# Shaping a minibinder for 7,8-dihydroneopterin aldolase

Target, a 7,8-dihydroneopterin aldolase from the Terrabacteria group: MDCIHLTGIRGYGYTGFLPEEQALGQWFEVDVKLWLDLSKPAKTDNIEDTIDYRQIISLVQKLLKTSKFALVERLAGAIADGILEDSDGISQVQVILSKTAAPIPDFSGKISIELTRSKLQ

Starting binder, 64 residues: GLSEAEIEIMFTAKFKLLKENAEAFAKKDNELLGVDMTVEEEVELMEKTLEYNKKKMIEAAKAQ

Backbone model:
Amino acid sequence: MDCIHLTGIRGYGYTGFLPEEQALGQWFEVDVKLWLDLSKPAKTDNIEDTIDYRQIISLVQKLLKTSKFALVERLAGAIADGILEDSDGISQVQVILSKTAAPIPDFSGKISIELTRSKLQ
Amino acid sequence: GLSEAEIEIMFTAKFKLLKENAEAFAKKDNELLGVDMTVEEEVELMEKTLEYNKKKMIEAAKAQ
């Protein structure tokens, strides 16, 4: 199964459990893996034979900016579901959604959610 | 994307909102997280986090 990687998709959004996260927002970064068959566009060199990953990037950016969930897991799930719903050719998607940690003492790292969704048969 | 000037305006408003609601945010955080941090400690962390988010957004704007 062939794959397209879309990395470094960014958006400022208001998904969060804490009230200051909901009010002030935070920077989100998303990486996406898309599993699909690339054999035809690899042969034909025809843009109509592949997916429009620019539309997928725009969809992810919109979901980051406009969604207001309590949980980042729910946002990652919504991104995965939106991608699968928007494209018939994608059989599986992996979403890695990252945020800077909220006020956690002595922690300056990044929190990432990684989930994988497959299209229903 | 937003220009650096637009990002500065955006975050000026966010820092004002934080300042205006700092005590309420801190008290609710303690309740939700089951912790007993002082308001000053939580506000300092919130300010650092907001400054970090501003910095990341400016960095992204410059990479264009």
């Amino acid at each position: 199964m062939d794959c397209i990687h879309l990395t470094g998709i960014r958006g400022y959004g208001y998904t969060g459990f804490l009230p200051e996260e909901q009010a002030l927002g935070q920077w989100f970064e998303v990486d996406v893996k898309l599993w699909l068959d690339l054999s035809k566009p690899a042969k034909t060199d025809n843009i109509e034979d592949t997916i429009d990953y620019r539309q997928i990037i725009s969809l992810v950016q919109k979901l980051l900016k406009t969604s207001k969930f309590a949980l980042v897991e729910r946002l990652a799930g919504a991104i995965a579901d939106g991608i699968l719903e928007d494209s018939d050719g994608i059989s599986q998607v992996q979403v890695i959604l990252s945020k800077t940690a909220a006020p956690i003492p002595d922690f300056s790292g990044k929190i990432s959610i990684e989930l994988t969704r497959s299209k229903l048969q | 994307g937003l220009s650096e000037a637009e990002i500065e305006i955006m975050f000026t408003a966010k820092f004002k909102l934080l300042k205006e609601n700092a005590e309420a945010f801190a008290k609710k955080d303690n309740e939700l997280l089951g912790v007993d941090m002082t308001v000053e400690e939580e506000v300092e962390l919130m300010e650092k986090t907001l400054e970090y988010n501003k910095k990341k957004m400016i960095e992204a704007a410059k990479a264009q």

The target site includes strand residues Y12, Q26 and W27, a loop carrying Y14, F17 and L18, a short helix with P19, E20, A23 and L24, and the T100–P105 loop. The binder meets it with two helices and their connecting loop.

All structures and effects here come from comparing computed models, and none is measured. Each mutant is built on and compared with the reference, the best design up to that point. Substitutions always refer to the binder.

## Mutant 1

What is your call on L45H + L50M: keep, cut or indifferent?

Result: Cut; predicted binding worsens. On the second helix, H45 retains leucine's contact with target P103 and adds a hydrogen bond to the target's I104 backbone. M50 still meets target L24. The contacts do not explain the loss, though burying a polar histidine may cost more than its bond returns.

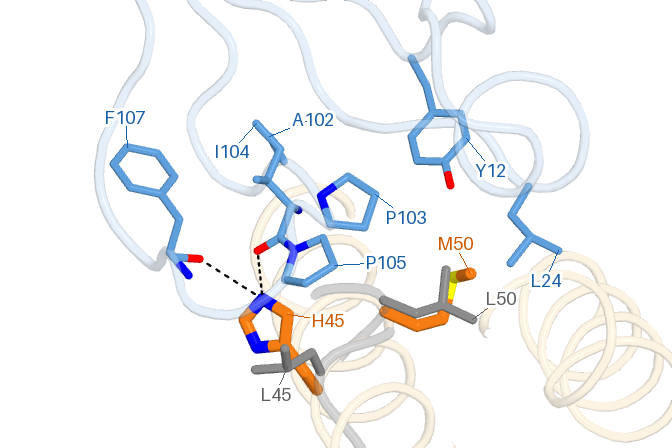
L45H + L50M near target L24, P103 and I104, with old side chains gray, new ones orange and target residues blue. Here and below, any dashes link polar atoms that lie close in one sampled model; the text goes by what most predictions agree on, which may be fewer bonds.

## Mutant 2

Would you expect F25Y + K28I + L45Q + K56M to bind less well than the reference?

Result: Yes, much weaker binding is predicted, and the model cannot place the mutant reliably. In the reference, F25 and K28 cover target P19 from the first helix, while L45 meets target P103 and K56 meets target W27. Added polarity at 25 and 45 may suit those proline surfaces poorly, but the four changes cannot be separated.

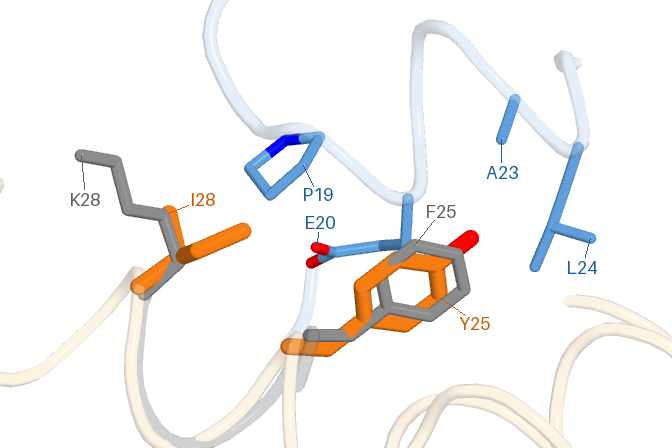
F25Y + K28I laid onto the reference pose, beside target P19, E20, A23 and L24.

## Mutant 3

Does M37L + L50A sacrifice predicted binding strength?

Result: Yes, a great deal is predicted to be lost. In the connecting loop, L37 touches target P105 as methionine does. A50, however, no longer reaches target L24, and binder M10 loses target Y12. A hydrophobic gap at 50 is a plausible cause.

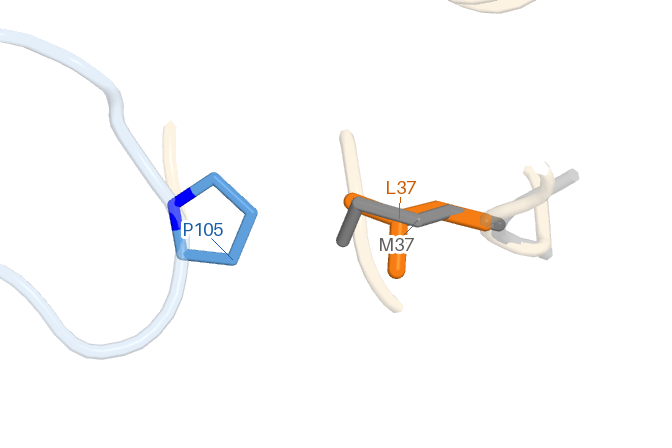
M37L beside target P105.

## Mutant 4

Should M10L + D29L + L45K + N53V be kept, cut or met with indifference?

Result: Cut; predicted binding falls sharply, with no trustworthy placement. Valine cannot reproduce N53's side-chain hydrogen bond to the target's W27 backbone, and lysine brings charge to the position facing target P103. Either could matter, as could altering M10 against target Y12 or D29 against target L18.

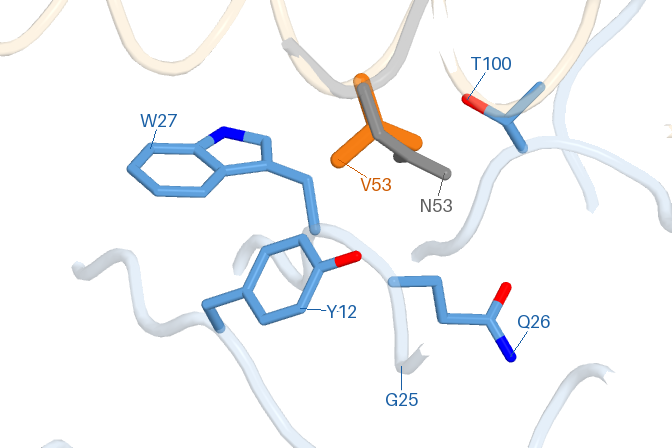
N53V laid onto the reference pose, near target Y12, Q26 and W27.

## Mutant 5

Is F11M + D29Y predicted to bind less well than the reference?

Result: Yes, weaker binding is predicted. Y29 keeps contact with target L18, removes a negative charge near target E20 and hydrogen-bonds to the target's P103 backbone. But M11 only grazes target Y12, which F11 rests against. Losing that aromatic pairing may outweigh the gains.

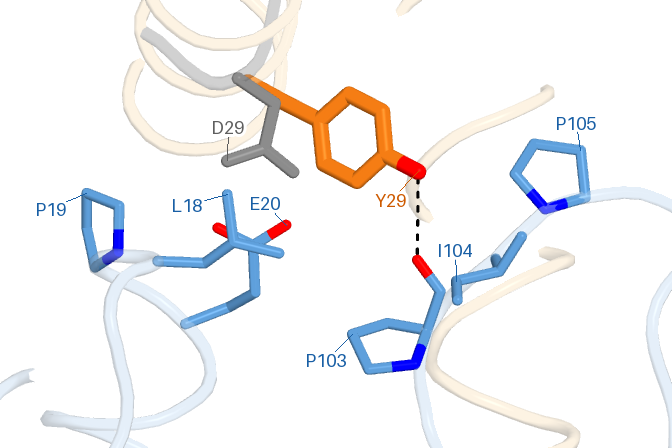
D29Y among target L18, E20 and P103.

## Mutant 6

Does M10A + F11Y + K14N + K28Q give up predicted binding strength?

Result: Yes, the predicted loss is large, and the binding position becomes uncertain. The original M10, F11 and K14 all touch target Y12, while K28 touches target P19. K14 also hydrogen-bonds to target Y14 and the target's L24 backbone, a span probably too long for asparagine. No single substitution can be blamed.

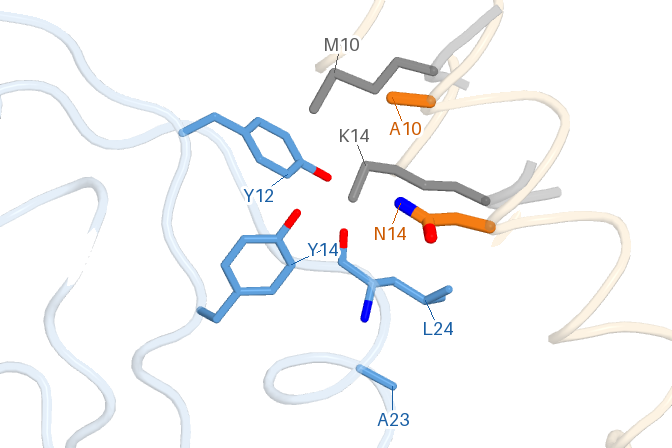
K14N + M10A laid onto the reference pose, near target Y12, Y14 and L24.

## Mutant 7

How would you call F25W + L32Y: keep, cut or indifferent?

Result: Keep; predicted binding improves. W25 preserves phenylalanine's contacts with target P19, E20 and A23 and extends to L24, so its broader ring seems to cover this helix better. Y32 meets target F17 as leucine does. Although binder M10 and K14 lose contact with target Y12, this mutant becomes the reference.

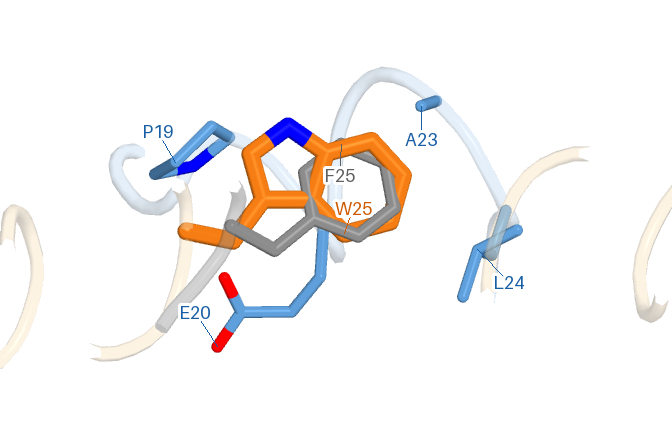
F25W against target P19, E20, A23 and L24.

## Mutant 8

Would you expect A22G + Y32L to bind less well than the reference?

Result: No, comparable binding is expected, and the reference stays. Position 22 makes no lasting contact in either form, and L32 still reaches target F17. Since undoing L32Y appears to cost little, W25 is the likelier source of the previous gain.

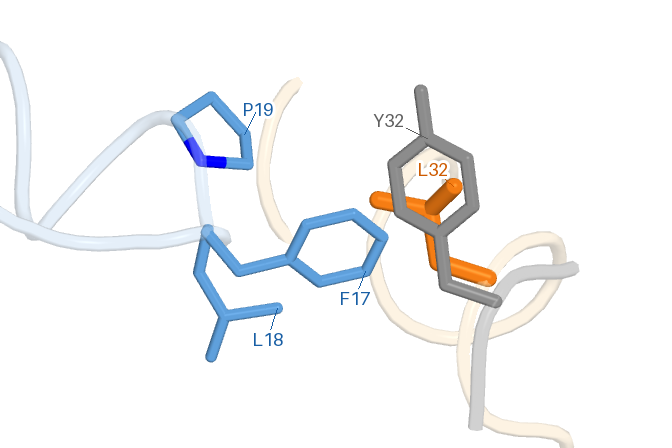
Y32L beside target F17, L18 and P19.

## Mutant 9

Is predicted binding strength sacrificed by K14R + M57N?

Result: Yes, heavily, according to the prediction. R14 keeps the hydrogen bond to target Y14 and gains packing, but loses lysine's bond to the target's L24 backbone. Late in the second helix, M57 spans target Y12 and W27, whereas the shorter, polar N57 reaches only W27. Either loss could be responsible.

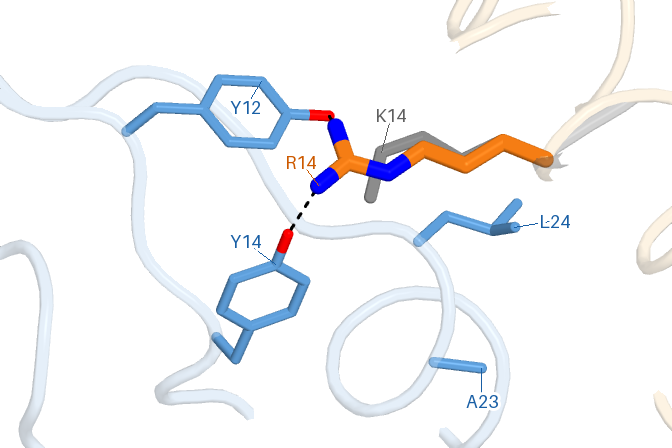
K14R near target Y12, Y14, A23 and L24.

## Mutant 10

What is the verdict on L18F + L50M: keep, cut or indifferent?

Result: Cut; predicted binding is far worse. Both positions touch target L24 before and after, so the contacts offer little explanation. Leucine's shape may simply fit better here. L50M also appears in mutant 1, but never alone.

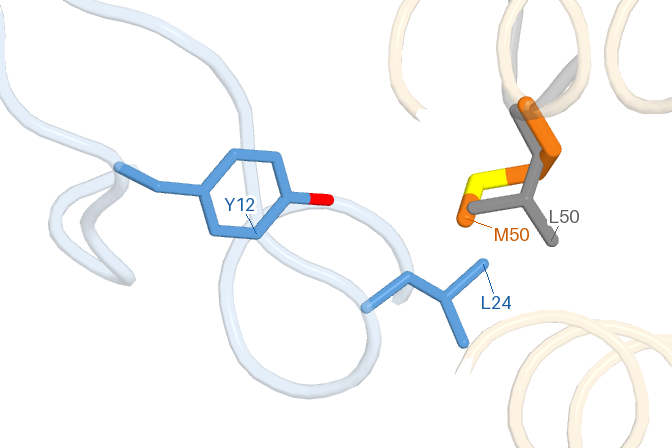
L50M beside target Y12 and L24.

## Mutant 11

Would you expect N53H + K56Q to weaken binding?

Result: No, stronger binding is expected. H53 retains the contacts with target Y12, Q26 and W27. It also keeps its own backbone's hydrogen bond to target W27 and adds one to that residue's backbone. Histidine offers a flat ring with polar atoms, which plausibly suits an aromatic strand edge. Q56 lies against target W27 as lysine does. Both substitutions enter the reference, with their shares of the gain unknown.

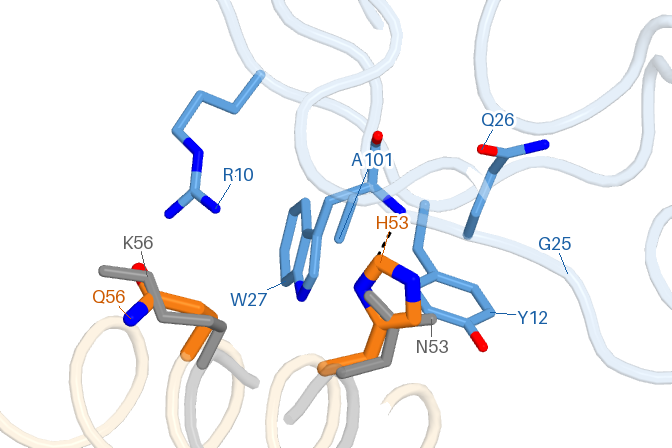
N53H + K56Q near target R10, Y12, Q26 and W27.

## Mutant 12

Does D29S + E31K + L45F + T49W cost predicted binding strength?

Result: No, predicted strength improves. T49 only brushes target A101 and P103, whereas W49 contacts target L24, Q26 and P103 and hydrogen-bonds to the target's A101 backbone. F45 adds target P103 to leucine's current contacts with target I104 and P105. S29 replaces a likely repulsion from target E20 with a hydrogen bond, and K31 makes no persistent contact. Better filling and less charge conflict may both help. All four are carried forward.

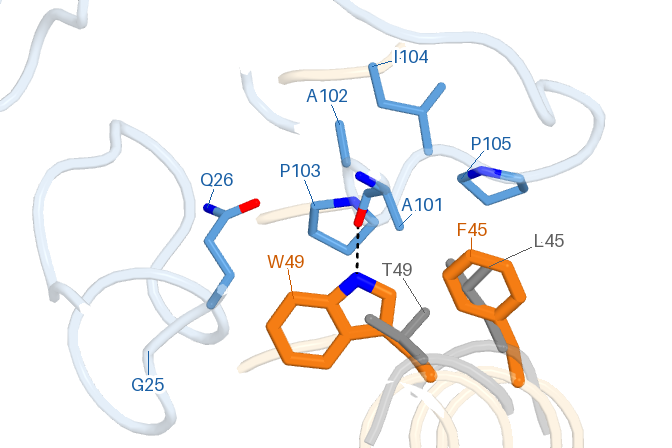
T49W + L45F beside target Q26 and the target's A101–P105 loop.

## Mutant 13

What would you do with F11E + Y32I + M37V + M57L: keep, cut or indifferent?

Result: Cut; predicted binding drops steeply, and no dependable complex emerges. E11 replaces the ring facing target Y12 with a charge. The other substitutions shorten side chains that meet target F17 and L18 (Y32), P105 (M37), and Y12 and W27 (M57). Several hydrophobic contacts may be failing together.

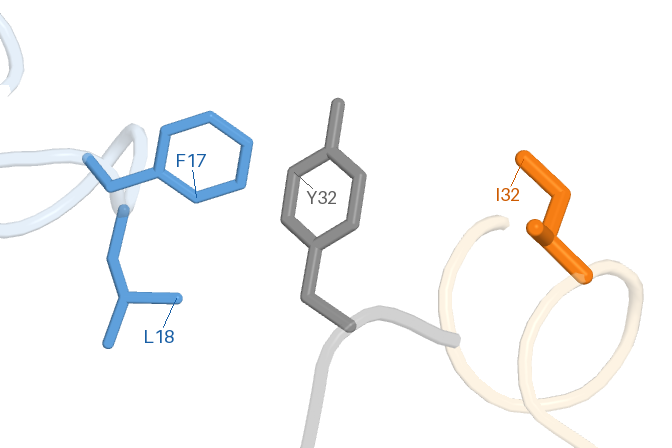
Y32I laid onto the reference pose, beside target F17 and L18.

## Mutant 14

Is L17F + H53F expected to bind less well than the reference?

Result: Yes, weaker binding is predicted. On the first helix, F17 rests on target A23, which leucine hardly reaches. F53 keeps histidine's packing partners and adds target A101, but loses the hydrogen bond to the target's W27 backbone. Binder K14 also loses its packing against target L24. The extra hydrophobic contact may not repay these losses.

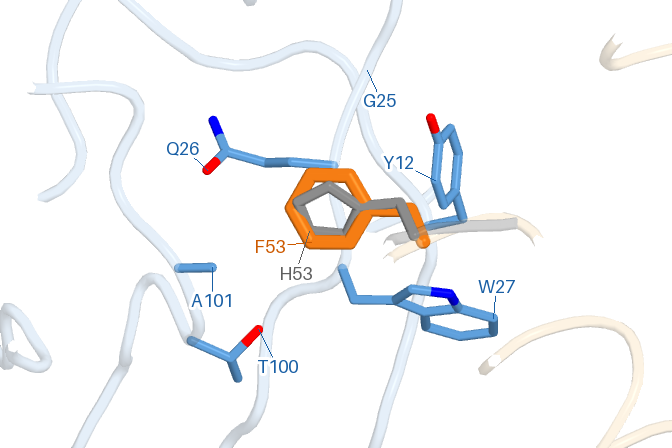
H53F among target Y12, Q26, W27 and A101.

## Mutant 15

Does F11N + Y32F + M37W + E42D sacrifice predicted binding strength?

Result: Yes, predicted strength declines. N11 loses hold of target Y12. F32 still meets target F17 and L18, W37 still meets target P105, and D42 leaves a negative charge near target E20. The lost ring at 11 is the clearest suspect, echoing mutant 5.

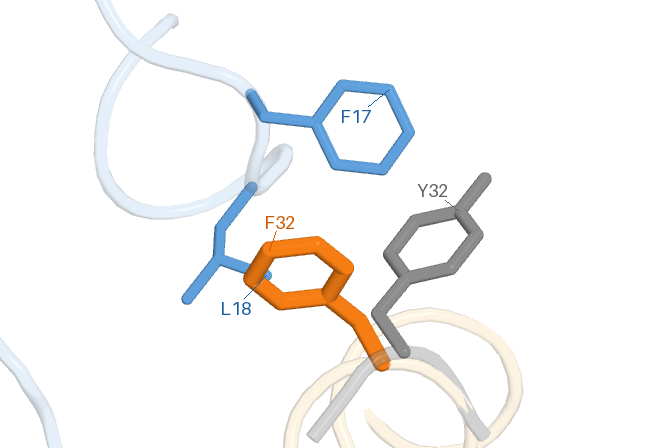
Y32F beside target F17 and L18.

## Mutant 16

Where does I9A + Q56E fall: keep, cut or indifferent?

Result: Indifferent; predicted binding is about level, so the reference stands. Position 9 stays clear of the target. E56 keeps the contact with target W27 and forms a salt bridge with target R10. Such a pairing may gain little because both charges must give up favorable contact with water.

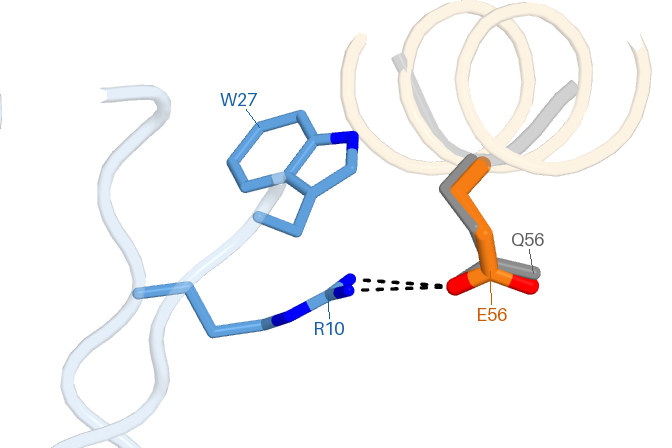
Q56E between target R10 and W27.

## Mutant 17

Is W49I + Q56K predicted to bind less well than the reference?

Result: No, similar binding is predicted, and the reference is unchanged. I49 only skims target A101 and A102, giving up tryptophan's broad packing and hydrogen bond. K56 still meets target W27, and binder L17 regains target L24. The contacts do not explain this tolerance, which cautions against crediting W49 alone for mutant 12.

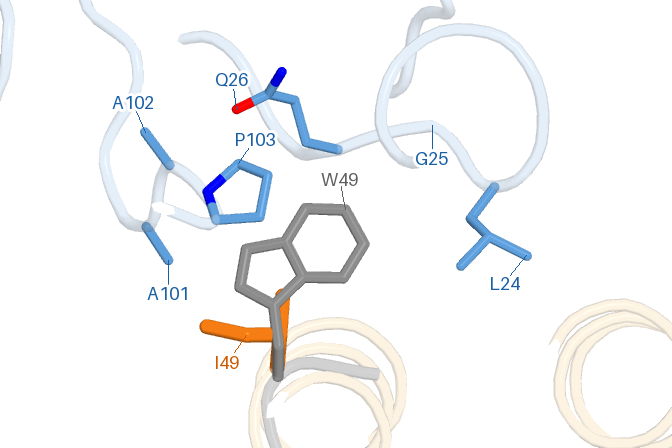
W49I near target L24, Q26, A101, A102 and P103.

## Mutant 18

Does E42Y + F45L + H53N + Q56E give away predicted binding strength?

Result: No, predicted strength is roughly preserved, and the reference stays. Y42 trades a like-charge approach to target E20 for packing and a hydrogen bond, while E56 again pairs with target R10. L45 loses target P103, and N53 matches histidine's contacts and hydrogen bonds. Gains and losses may cancel, or each may be small.

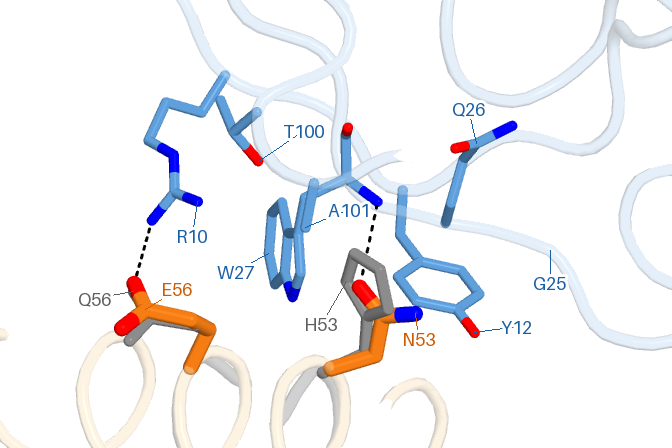
H53N + Q56E near target R10, Y12, Q26 and W27.

## The final design

The best design is mutant 12, which carries F25W + D29S + E31K + L32Y + L45F + T49W + N53H + K56Q. It is predicted to bind far better than the starting binder, and its interface is modelled with confidence.

Final sequence: GLSEAEIEIMFTAKFKLLKENAEAWAKKSNKYLGVDMTVEEEVEFMEKWLEYHKKQMIEAAKAQ

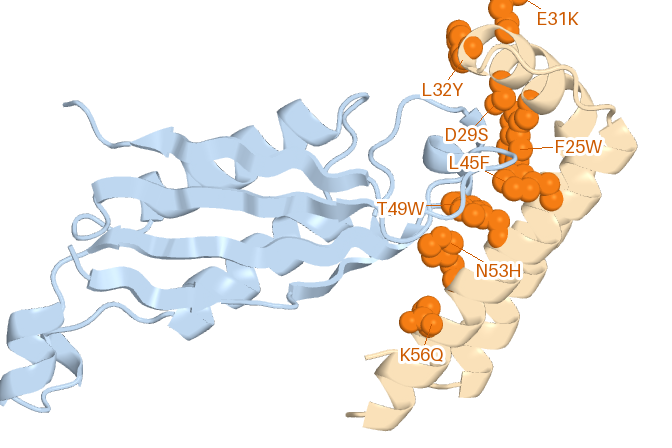
The whole final complex, with the target pale blue, the binder pale orange and side chains that differ from the start as orange spheres.

## What this target wants

The predictions favor hydrophobic coverage with a few well-placed hydrogen bonds. Because every mutant combines substitutions, preferences at single positions are inferences.

On the binder's first helix, they favor F11 against target Y12, K14 bonding to target Y14 and the L24 backbone, and a broad tryptophan at 25 across target P19 to L24. Leucine and tyrosine both serve at 32, facing target F17. In the loop, M37 against target P105 is the safest choice.

On the second helix, they favor phenylalanine or leucine at 45 against the target's P103–P105 stretch, L50 against target L24, and M57 across target Y12 and W27. Position 53 appears to need a side chain that can hydrogen-bond to the target's W27 backbone, such as histidine or asparagine. Positions 49 and 56 are more forgiving: tryptophan or isoleucine works at 49, and glutamine, glutamate or lysine at 56.

The changes to avoid are polar residues at 45, purely hydrophobic ones at 53, and replacements of F11, K14, M37, L50 or M57, all of which appear only in mutants predicted to bind worse. Removing negative charge near target E20, as S29 does, looks reasonable, but an extra salt bridge or hydrogen bond does not by itself guarantee a better prediction.